How an antibody Fv reads a charged, greasy patch on a clostridial sigma-70 factor

A phenylalanine on an exposed loop is the most distinctive feature of this site: a bare aromatic ring beside a run of basic residues. The target is RNA polymerase factor sigma-70 from Clostridium, the protein that helps bacterial RNA polymerase find its promoters; the chain used here may be one domain of it. The binder is an antibody Fv, a heavy variable domain (H:) paired with a light one (L:).

Target sequence: MDFNYVEELVYKCRSGDKLSKEKLAQEFRPLIINISKRTFIDGYEIHDLHNECYKSLFKCLELYNLDKHRFVAYATNAIKNNMNDLIKGTY

Starting design, VH and VL: VH: QVQLQQSGAELVRPGTSVKISCKASGYTFTSYVIGWVKQRPGHGLEWIGDIYPLDNVINYNEKFKGKATLTADTSSSTAYMQLSSLTSEDSAVYFCATSVKKREYWGQGTTLTVSS VL: DIQMTQSSSSFSVSLGDRTTITCKASEDIGNLLAWFQQKPGNAPRLLISGASNLLTGVPSRFSGSGSGKDYTLSITSLQTEDVATYYCQQFSSITETFGGGTKLEIK

A model of the two together, with the target as the first chain:
């Protein structure tokens, strides 16, 4: 994953470019698959887990400070934290 | 019932290649990741990589890039791992595994012996 | 790569005792940790994922805990069938890594 390319995609997404949003999702897909494969939540199928990860990614896109140049780390941590919160919420 | 059936033991010479199969049944093959694990005596477990058959997304351990090649055939519900340029360090038991609905299923293991 | 360290390679414990196995990650893995049990001649068995989530069919005497870099597998009231080697594995990064294993033996 090229950090500079991801920063460029994030900038374009916040300028309204929908194609860049799809490309951003594709850059994160290997990570999303990896985190989801061992996450087990009652009532969630694998595609639901993928969707929760994409929701986290796109929330990061809305909240990210463009001056920081660290979107990959920010979004990765947010995705992981959301999955952990979902696991806890289904005790 | 979910089952992973691996191909049989292999005895091969150094410098050759081998292809190990993992035939899946009892679940929707394309919807779940197939992972591969190496175990040498006294060396514990090493993750090799995994493949998501739906869109052919593959993750490799850097140590195994160039050594292992993962593929999947959706028409036969079979995952494959090819090991190339074999050396004695490749002698091990190799497992495939998948996680389906809060259970994890493992193949029986394939013993590979590389000897001159 | 994230290194996973299991500081004890083996334990000797008595039947019925409570025991713990520890696993330390080289960086924060956000509870994206699994515990496996392996008996000689068998494939590994996944016991716990997400640090604390028991898989179907795993006895309730097994539990997992921890956060950040430090994780623990606990077995209460040890049974003879619990004699095995236990591995932790992180799935926080793309390259997944196992700990070196901890062999559990009966005194």
């Amino acid at each position: 994953m090229d950090f500079n390319y991801v920063e460029e995609l994030v900038y374009k997404c916040r300028s309204g470019d929908k194609l860049s949003k799809e490309k951003l999702a594709q850059e994160f897909r290997p990570l999303i698959i990896n985190i989801s494969k061992r996450t087990f939540i009652d009532g969630y199928e694998i595609h639901d887990l993928h969707n929760e990860c994409y929701k986290s990614l796109f929330k990061c896109l809305e909240l990210y400070n463009l001056d920081k140049h660290r979107f990959v780390a920010y979004a990765t941590n947010a995705i992981k934290n959301n999955m952990n919160d979902l696991i806890k919420g289904t005790y | 019932q979910v089952q992973l059936q691996q191909s049989g033991a292999e005895l091969v010479r150094p410098g050759t290649s081998v292809k190990i199969s993992c035939k899946a049944s009892g679940y929707t093959f394309t919807s779940y990741v197939i992972g591969w694990v190496k175990q040498r005596p006294g060396h514990g477990l090493e993750w090799i990589g995994d493949i998501y058959p739906l869109d052919n997304v593959i993750n490799y351990n850097e140590k195994f890039k160039g050594k292992a090649t993962l593929t999947a055939d959706t028409s036969s519900s079979t995952a494959y791992m090819q090991l190339s340029s074999l050396t004695s360090e490749d002698s091990a038991v190799y497992f495939c595994a998948t996680s389906v609905k809060k259970r994890e299923y493992w193949g029986q293991g394939t013993t590979l012996t590389v000897s001159s | 790569d994230i290194q996973m360290t299991q500081s004890s390679s083996s334990f000797s414990v008595s039947l019925g005792d409570r025991t713990t196995i520890t696993c330390k990650a080289s960086e924060d893995i956000g509870n994206l940790l699994a515990w496996f049990q392996q008996k000689p001649g068998n494939a590994p068995r996944l016991l716990i994922s997400g640090a604390s989530n028991l898989l179907t069919g795993v006895p309730s005497r097994f539990s997992g805990s921890g956060s950040g870099k430090d994780y623990t597998l606990s077995i209460t009231s040890l049974q003879t069938e619990d004699v095995a080697t236990y591995y932790c594995q992180q799935f926080s990064s793309i390259t997944e890594t196992f700990g070196g294993g901890t062999k559990l033996e009966i005194k």

Binder residues carry the prefix H: or L: and are numbered sequentially along each chain, not by an antibody scheme; residues without a prefix belong to the target. The phenylalanine is Phe40. In the starting design H:Ser99, H:Lys102 and L:Leu55 lie against it. Next to it, Lys37 pairs with the acids H:Asp50 and L:Glu96, and Arg38 with H:Glu104. Further along, Pro30, Leu31 and Ile33 offer a greasy strip, while Lys80 and Asn84 face the first light-chain loop, CDR-L1.

Nothing here was measured in a laboratory: the structures are modelled, and each effect is judged from how a structure prediction model scores the interface. Each mutant is compared with the parent, meaning the best design so far.

The first mutant carries two substitutions in CDR-L1, L:G30D and L:L32F, and is expected to enhance affinity; it becomes the parent. L:Gly30 has only a slight contact with Asn84, whereas L:Asp30 forms a salt bridge with Lys80 and a backbone hydrogen bond to Asn84. L:Leu32 rests on Ile35 and Lys80, and L:Phe32 extends that contact to Met83 and Asn84. A negative charge facing Lys80 probably helps, but the two changes can't be separated.

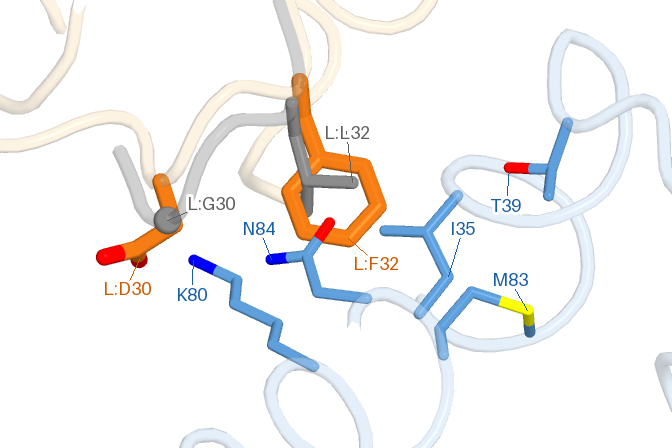
L:G30D and L:L32F with Ile35, Thr39, Lys80, Met83 and Asn84; the old side chains are gray, the new ones orange and the target's residues blue. Throughout, dashed lines are the polar contacts of just the one model drawn; the text counts only contacts that most of the models share.

Next comes H:Y52W in CDR-H2. Predicted affinity is lower, and the parent stays. H:Tyr52 sits against Ile33 and His50; H:Trp52 keeps both and adds Ile46. The contacts therefore don't explain the drop, though the larger tryptophan may fit less comfortably.

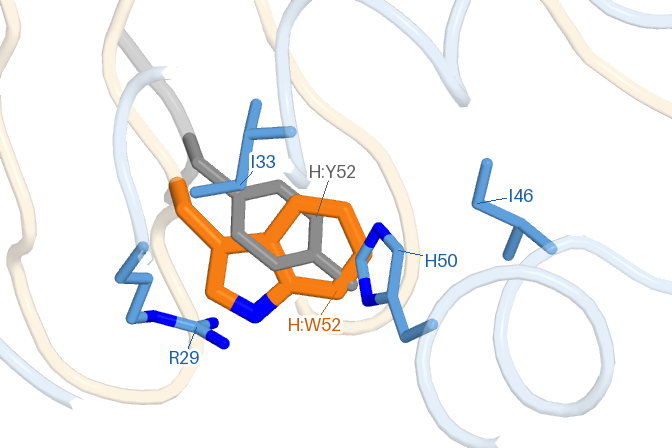
H:Y52W with Arg29, Ile33, Ile46 and His50.

The substitution L:F32M is expected to reduce affinity, so the parent is kept. L:Phe32 touches Ile35, Lys80, Met83 and Asn84, but L:Met32 holds only Lys80. Nearby, L:Glu96 loses its salt bridge with Arg38. Without an aromatic ring, methionine seems to cover less of this surface.

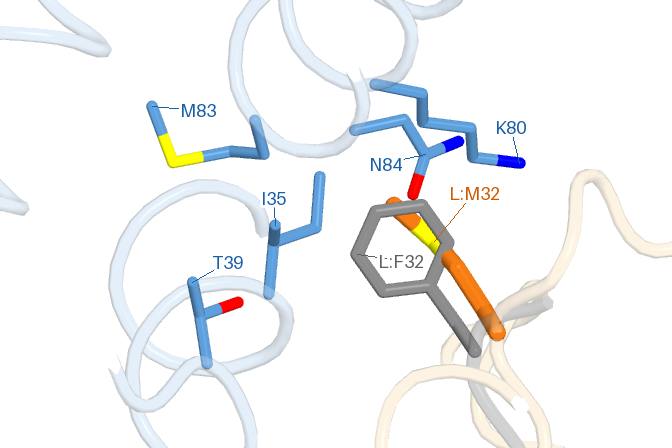
L:F32M with Ile35, Thr39, Lys80, Met83 and Asn84.

With L:D30Y, predicted affinity is higher, and this mutant is the new parent. The salt bridge from L:Asp30 to Lys80 disappears. In its place L:Tyr30 lies on Lys80 and Asn81 and hydrogen-bonds to Asn77, while its backbone keeps the bond to Asn84. The likely reason is that a large side chain with a polar end gains more contact than the lost charge pair gave.

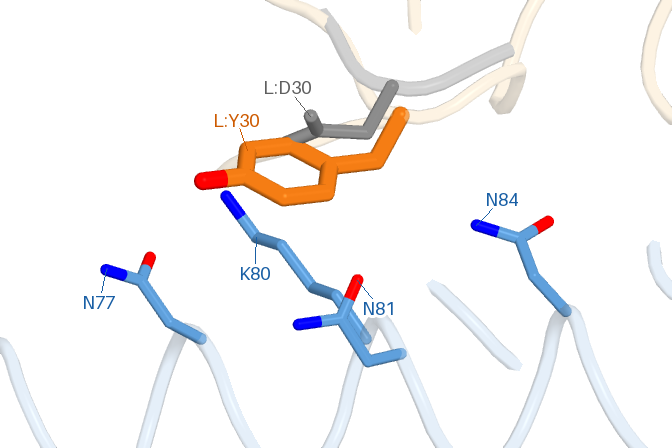
L:D30Y with Asn77, Lys80, Asn81 and Asn84.

Three substitutions come together in the next mutant: H:D50E, L:Y30K and L:S93T. Predicted affinity is about the same, so the parent remains. H:Glu50 keeps the salt bridge with Lys37 and adds a hydrogen bond to Asn34. L:Lys30 still reaches Asn77 and Lys80 but gives up tyrosine's hydrogen bond to Asn77, and in CDR-L3 L:Thr93 loses the backbone bond L:Ser93 made to Asn34. These gains and losses may roughly cancel.

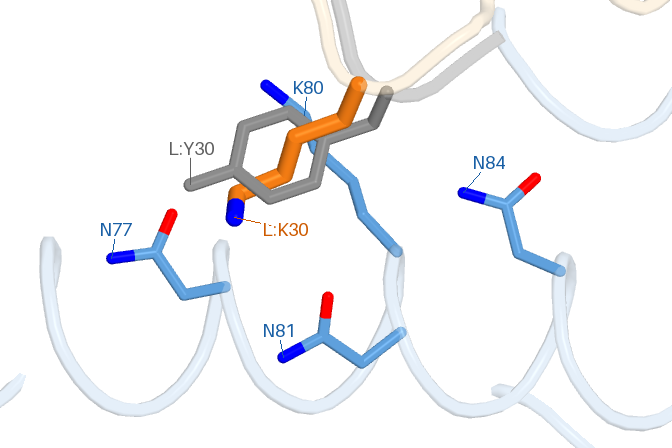
L:Y30K with Asn77, Lys80, Asn81 and Asn84.

The pair L:F91Q and L:S92K, both in CDR-L3, is expected to reduce affinity greatly; the parent is unchanged. L:Phe91 touches Ile35 and Arg38 and makes a backbone hydrogen bond to Asn34; L:Gln91 keeps only Arg38. L:Ser92 bonds to Lys80 through both side chain and backbone, and L:Lys92 through backbone alone. L:Tyr30 also loses its hold on Asn77 and Lys80. Setting a second positive charge near Lys80 is a plausible cause, though neither substitution was tried alone.

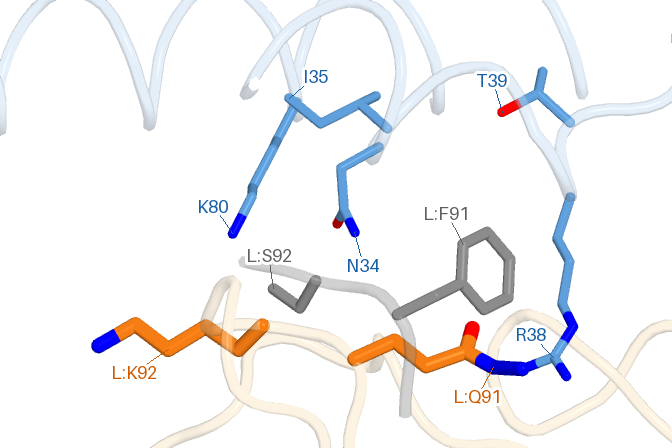
L:F91Q and L:S92K with Asn34, Ile35, Arg38, Thr39 and Lys80.

For H:S31T, H:S99K and L:I94P together, predicted affinity is far lower, and the parent stands. H:Thr31 is as marginal beside Ile46 as H:Ser31. H:Lys99 stays on Phe40, reaches Lys37 and hydrogen-bonds to the backbone of Ser36 and Thr39. L:Pro94 keeps L:Ile94's contacts with Pro30 and Leu31. Meanwhile H:Val33 loses Lys37. Bringing another positive charge to this basic patch may be costly, but the blame can't be assigned.

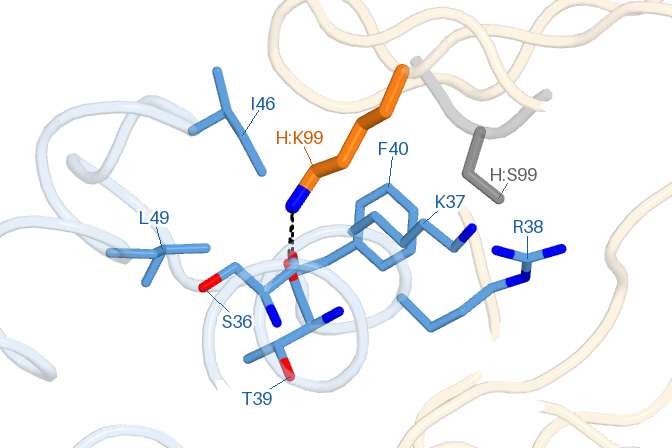
H:S99K with Ser36, Lys37, Arg38, Thr39, Phe40, Ile46 and Leu49.

H:V57A trims a side chain in CDR-H2. Predicted affinity barely moves, and the parent is retained. H:Val57 covers Arg29, Pro30 and Ile33, while H:Ala57 keeps only Arg29. H:Asn59 moves onto Pro30, which may make up for part of the lost contact.

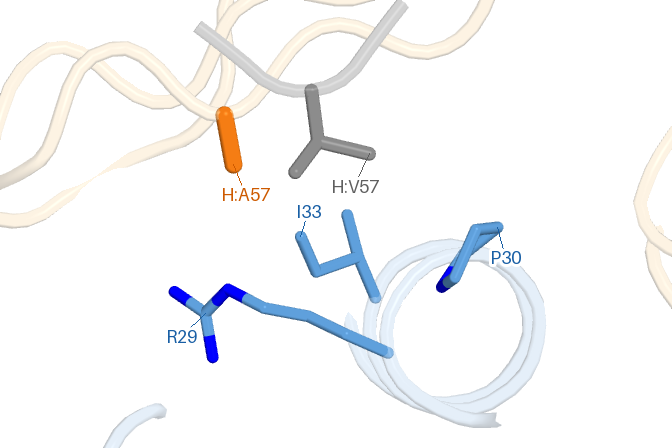
H:V57A with Arg29, Pro30 and Ile33.

Now L:F32W is joined by L:L55N in CDR-L2, and the mutant is expected to reduce affinity sharply. The parent carries on. L:Trp32 touches the same Ile35, Lys80 and Met83 as L:Phe32. L:Asn55 loses the already faint contact of L:Leu55 with Phe40, and L:Tyr30 lets go of Asn77 and Lys80. Tryptophan's extra size may disturb its neighbor, but the pair leaves this open.

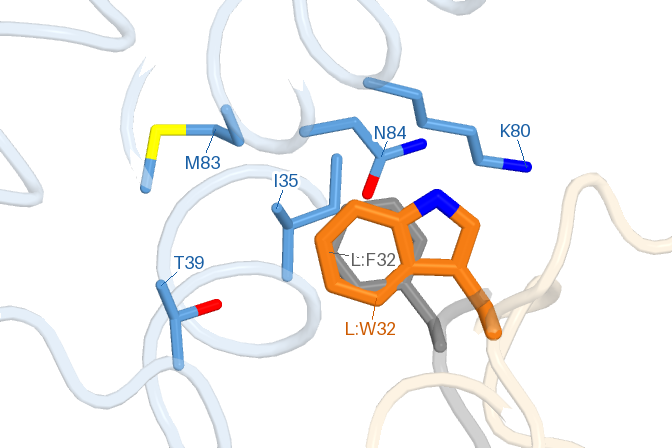
L:F32W with Ile35, Thr39, Lys80, Met83 and Asn84.

Three CDR-L3 substitutions follow: L:F91I, L:I94M and L:E96D. Predicted affinity is higher, and this mutant becomes the parent. L:Ile91 gives up Ile35 and the backbone bond to Asn34, resting on Lys37 and Arg38. L:Met94 keeps Pro30 and Leu31. L:Asp96 holds its salt bridge with Lys37, drops the one with Arg38 and gains a hydrogen bond to Asn34. L:Ala34 and L:Leu46 now touch Arg38. L:Asp96 may suit its mixed basic and polar surroundings, but no single change can be credited.

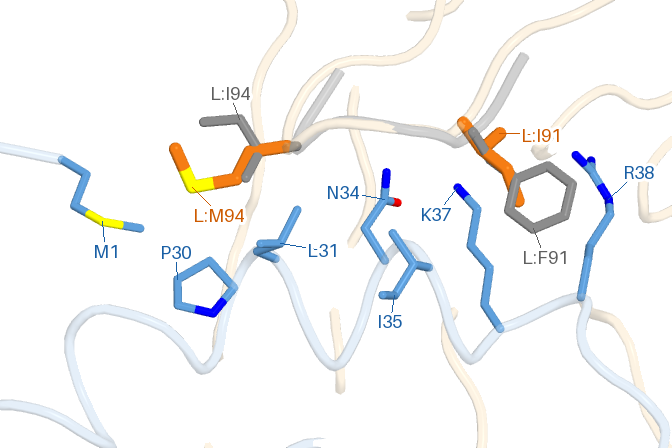
L:F91I and L:I94M with Met1, Pro30, Leu31, Asn34, Ile35, Lys37 and Arg38.

The combination H:D50S, L:S93N and L:M94R leaves predicted affinity about level, and the parent holds. H:Ser50 loses the salt bridge with Lys37. L:Asn93 keeps the backbone bond to Asn34. L:Arg94 stays on Pro30 and Leu31, adds Met1 and hydrogen-bonds to the backbone of Glu27. The longer arginine's new contacts may offset the missing charge pair.

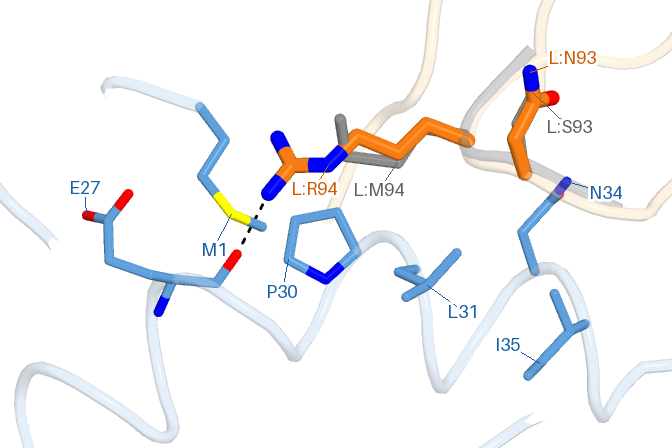
L:M94R and L:S93N with Met1, Glu27, Pro30, Leu31, Asn34 and Ile35.

H:V57A and L:F32M return, this time with L:M94I, and predicted affinity is lower; the parent is not replaced. H:Ala57 hardly contacts Ile33 and leaves Arg29 and Pro30. L:Met32 keeps phenylalanine's contacts, and L:Ile94 keeps methionine's. Elsewhere, the hydrogen bonds from H:Asn59 to Pro30 and from L:Tyr30 to Asn84 vanish. Loss of the aromatic ring at L:32 is a reasonable suspect, since that change also lowered the prediction alone in an earlier parent.

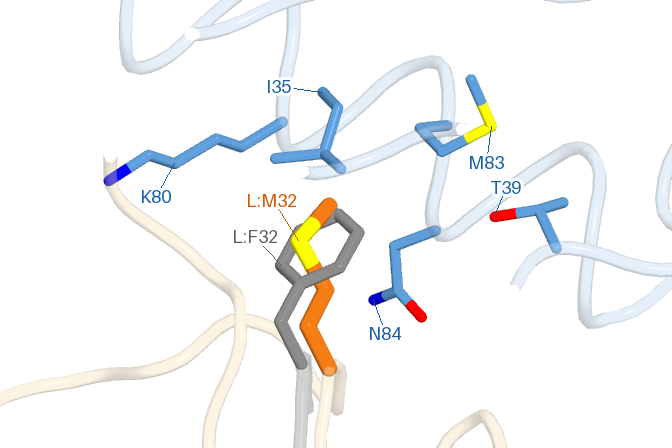
L:F32M with Ile35, Thr39, Lys80, Met83 and Asn84.

L:Y30R is paired with L:S49W, a framework position. Little change in affinity is predicted, and the parent stays put. L:Arg30 hydrogen-bonds to Asn77 and Asn81 and keeps the backbone bond to Asn84. L:Trp49 spreads over Arg38, Thr39, Phe40 and Ile87 but forfeits serine's hydrogen bond to the backbone of Arg38, and L:Leu55 loses Phe40. The bulky tryptophan may simply replace contacts that others made.

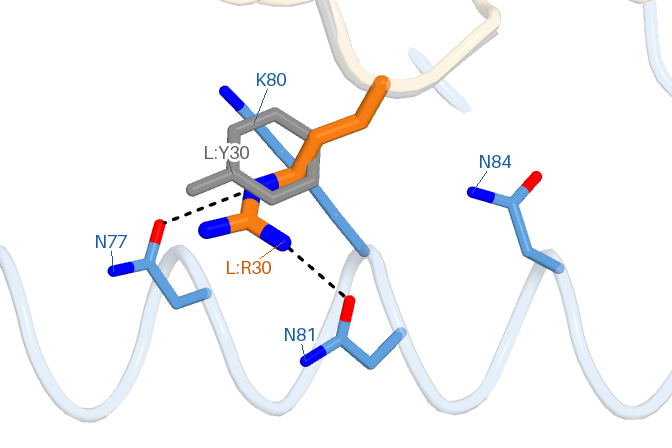
L:Y30R with Asn77, Lys80, Asn81 and Asn84.

H:L54I, in CDR-H2, is predicted to be neutral for affinity, and the parent continues. Both H:Leu54 and H:Ile54 only graze Arg29. Two greasy side chains of equal size with so little contact would be expected to behave alike.

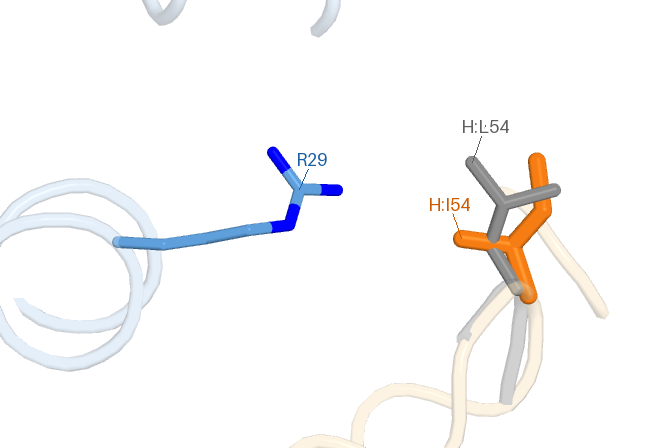
H:L54I with Arg29.

When H:Y32W and L:F32N are made together, the mutant is expected to reduce affinity severely, so the parent survives. H:Tyr32, in CDR-H1, rests on Ile46; H:Trp32 has no steady contact. L:Asn32 only skims Ile35, losing Lys80 and Met83. A small polar side chain is probably a poor substitute for the ring at L:32, though H:Y32W may share the fault.

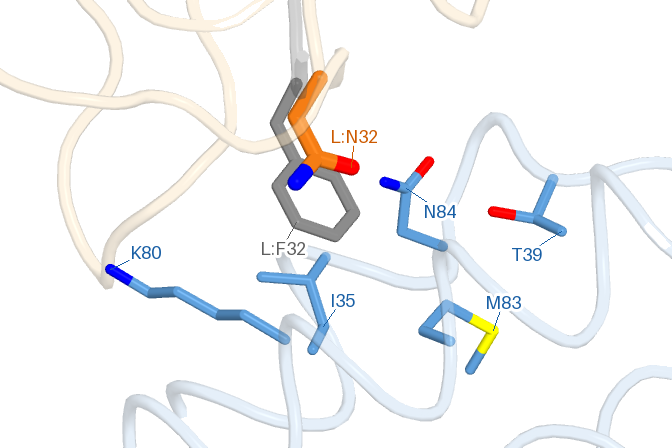
L:F32N with Ile35, Thr39, Lys80, Met83 and Asn84.

H:V57L yields nearly the same predicted affinity, and the parent is left in place. H:Leu57 keeps Arg29 and Pro30 but loses Ile33. H:Tyr52 gives up His50, and H:Asn59 its hydrogen bond to the backbone of Pro30. This position appears tolerant of changes in greasy side-chain size.

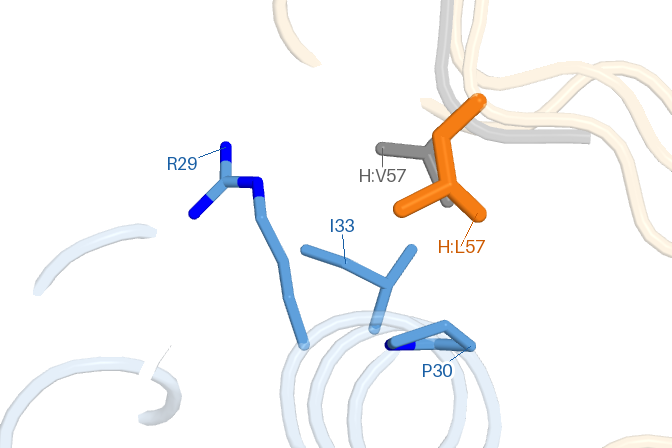
H:V57L with Arg29, Pro30 and Ile33.

With H:D50Q, H:E104Q and L:D96E combined, predicted affinity is far lower, and the parent remains. H:Gln50 trades the salt bridge with Lys37 for hydrogen bonds to Lys37 and Asn34. H:Gln104 scarcely meets Arg38, where H:Glu104 had a salt bridge. L:Glu96 pairs with both Lys37 and Arg38 but loses Asn34. Removing two negative charges from a basic patch likely hurts, although the shares are unknown.

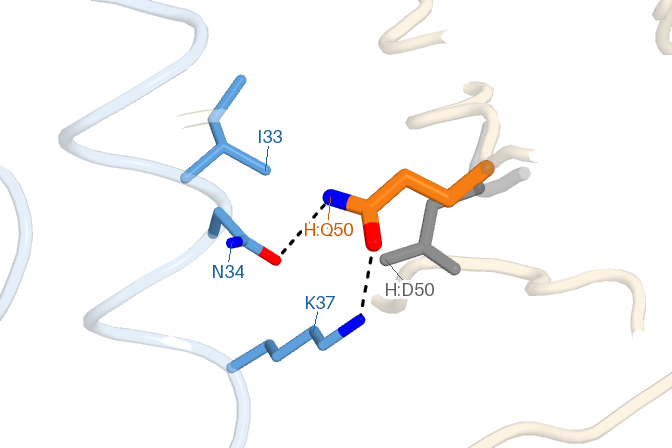
H:D50Q with Ile33, Asn34 and Lys37.

L:I91S leaves predicted affinity about where it was, and the parent is kept. L:Ile91 rests on Lys37 and Arg38; the small L:Ser91 makes only faint contacts there, and L:Ala34 loses Arg38. The greasy contact at L:91 apparently adds little to this prediction.

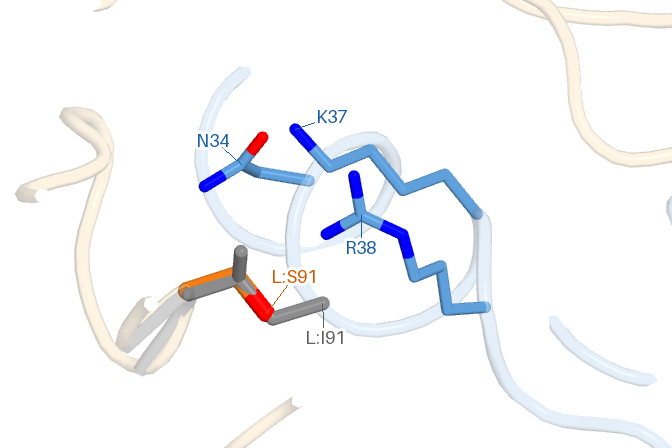
L:I91S with Asn34, Lys37 and Arg38.

The overall best is therefore the parent set by L:F91I, L:I94M and L:E96D, which also carries L:Tyr30 and L:Phe32. Its predicted affinity is far higher than the starting design's, and its modelled interface is confident.

Best design, VH and VL: VH: QVQLQQSGAELVRPGTSVKISCKASGYTFTSYVIGWVKQRPGHGLEWIGDIYPLDNVINYNEKFKGKATLTADTSSSTAYMQLSSLTSEDSAVYFCATSVKKREYWGQGTTLTVSS VL: DIQMTQSSSSFSVSLGDRTTITCKASEDIYNFLAWFQQKPGNAPRLLISGASNLLTGVPSRFSGSGSGKDYTLSITSLQTEDVATYYCQQISSMTDTFGGGTKLEIK

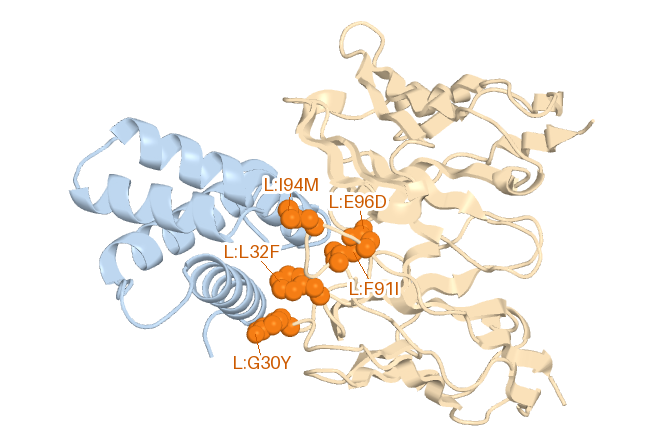
The whole final complex, with the target pale blue, the binder pale orange and the side chains that differ from the start as orange spheres.

What does this target want from a binder? The predictions favor an aromatic ring at L:32, specifically phenylalanine, against Ile35, Lys80 and Met83. Methionine lowers the prediction on its own, and tryptophan and asparagine appear only in mutants that fall far. At L:30 they favor a long side chain that reaches Asn77 and Lys80: tyrosine beats aspartate, while lysine and arginine hold level in combinations.

Around Lys37 and Arg38, acids are the natural partners. Keep H:Glu104 and L:Asp96, and avoid neutralizing several acids at once; H:Asp50 alone looks less critical, since serine there was tolerated alongside other changes. Keep tyrosine at H:52, where tryptophan does worse. Over Pro30 and Leu31, L:94 accepts methionine or arginine, while H:57 tolerates alanine or leucine. L:91 can be small. Be wary of lysine at L:92 or H:99, close to the target's own positive charges, though both warnings rest on combined substitutions.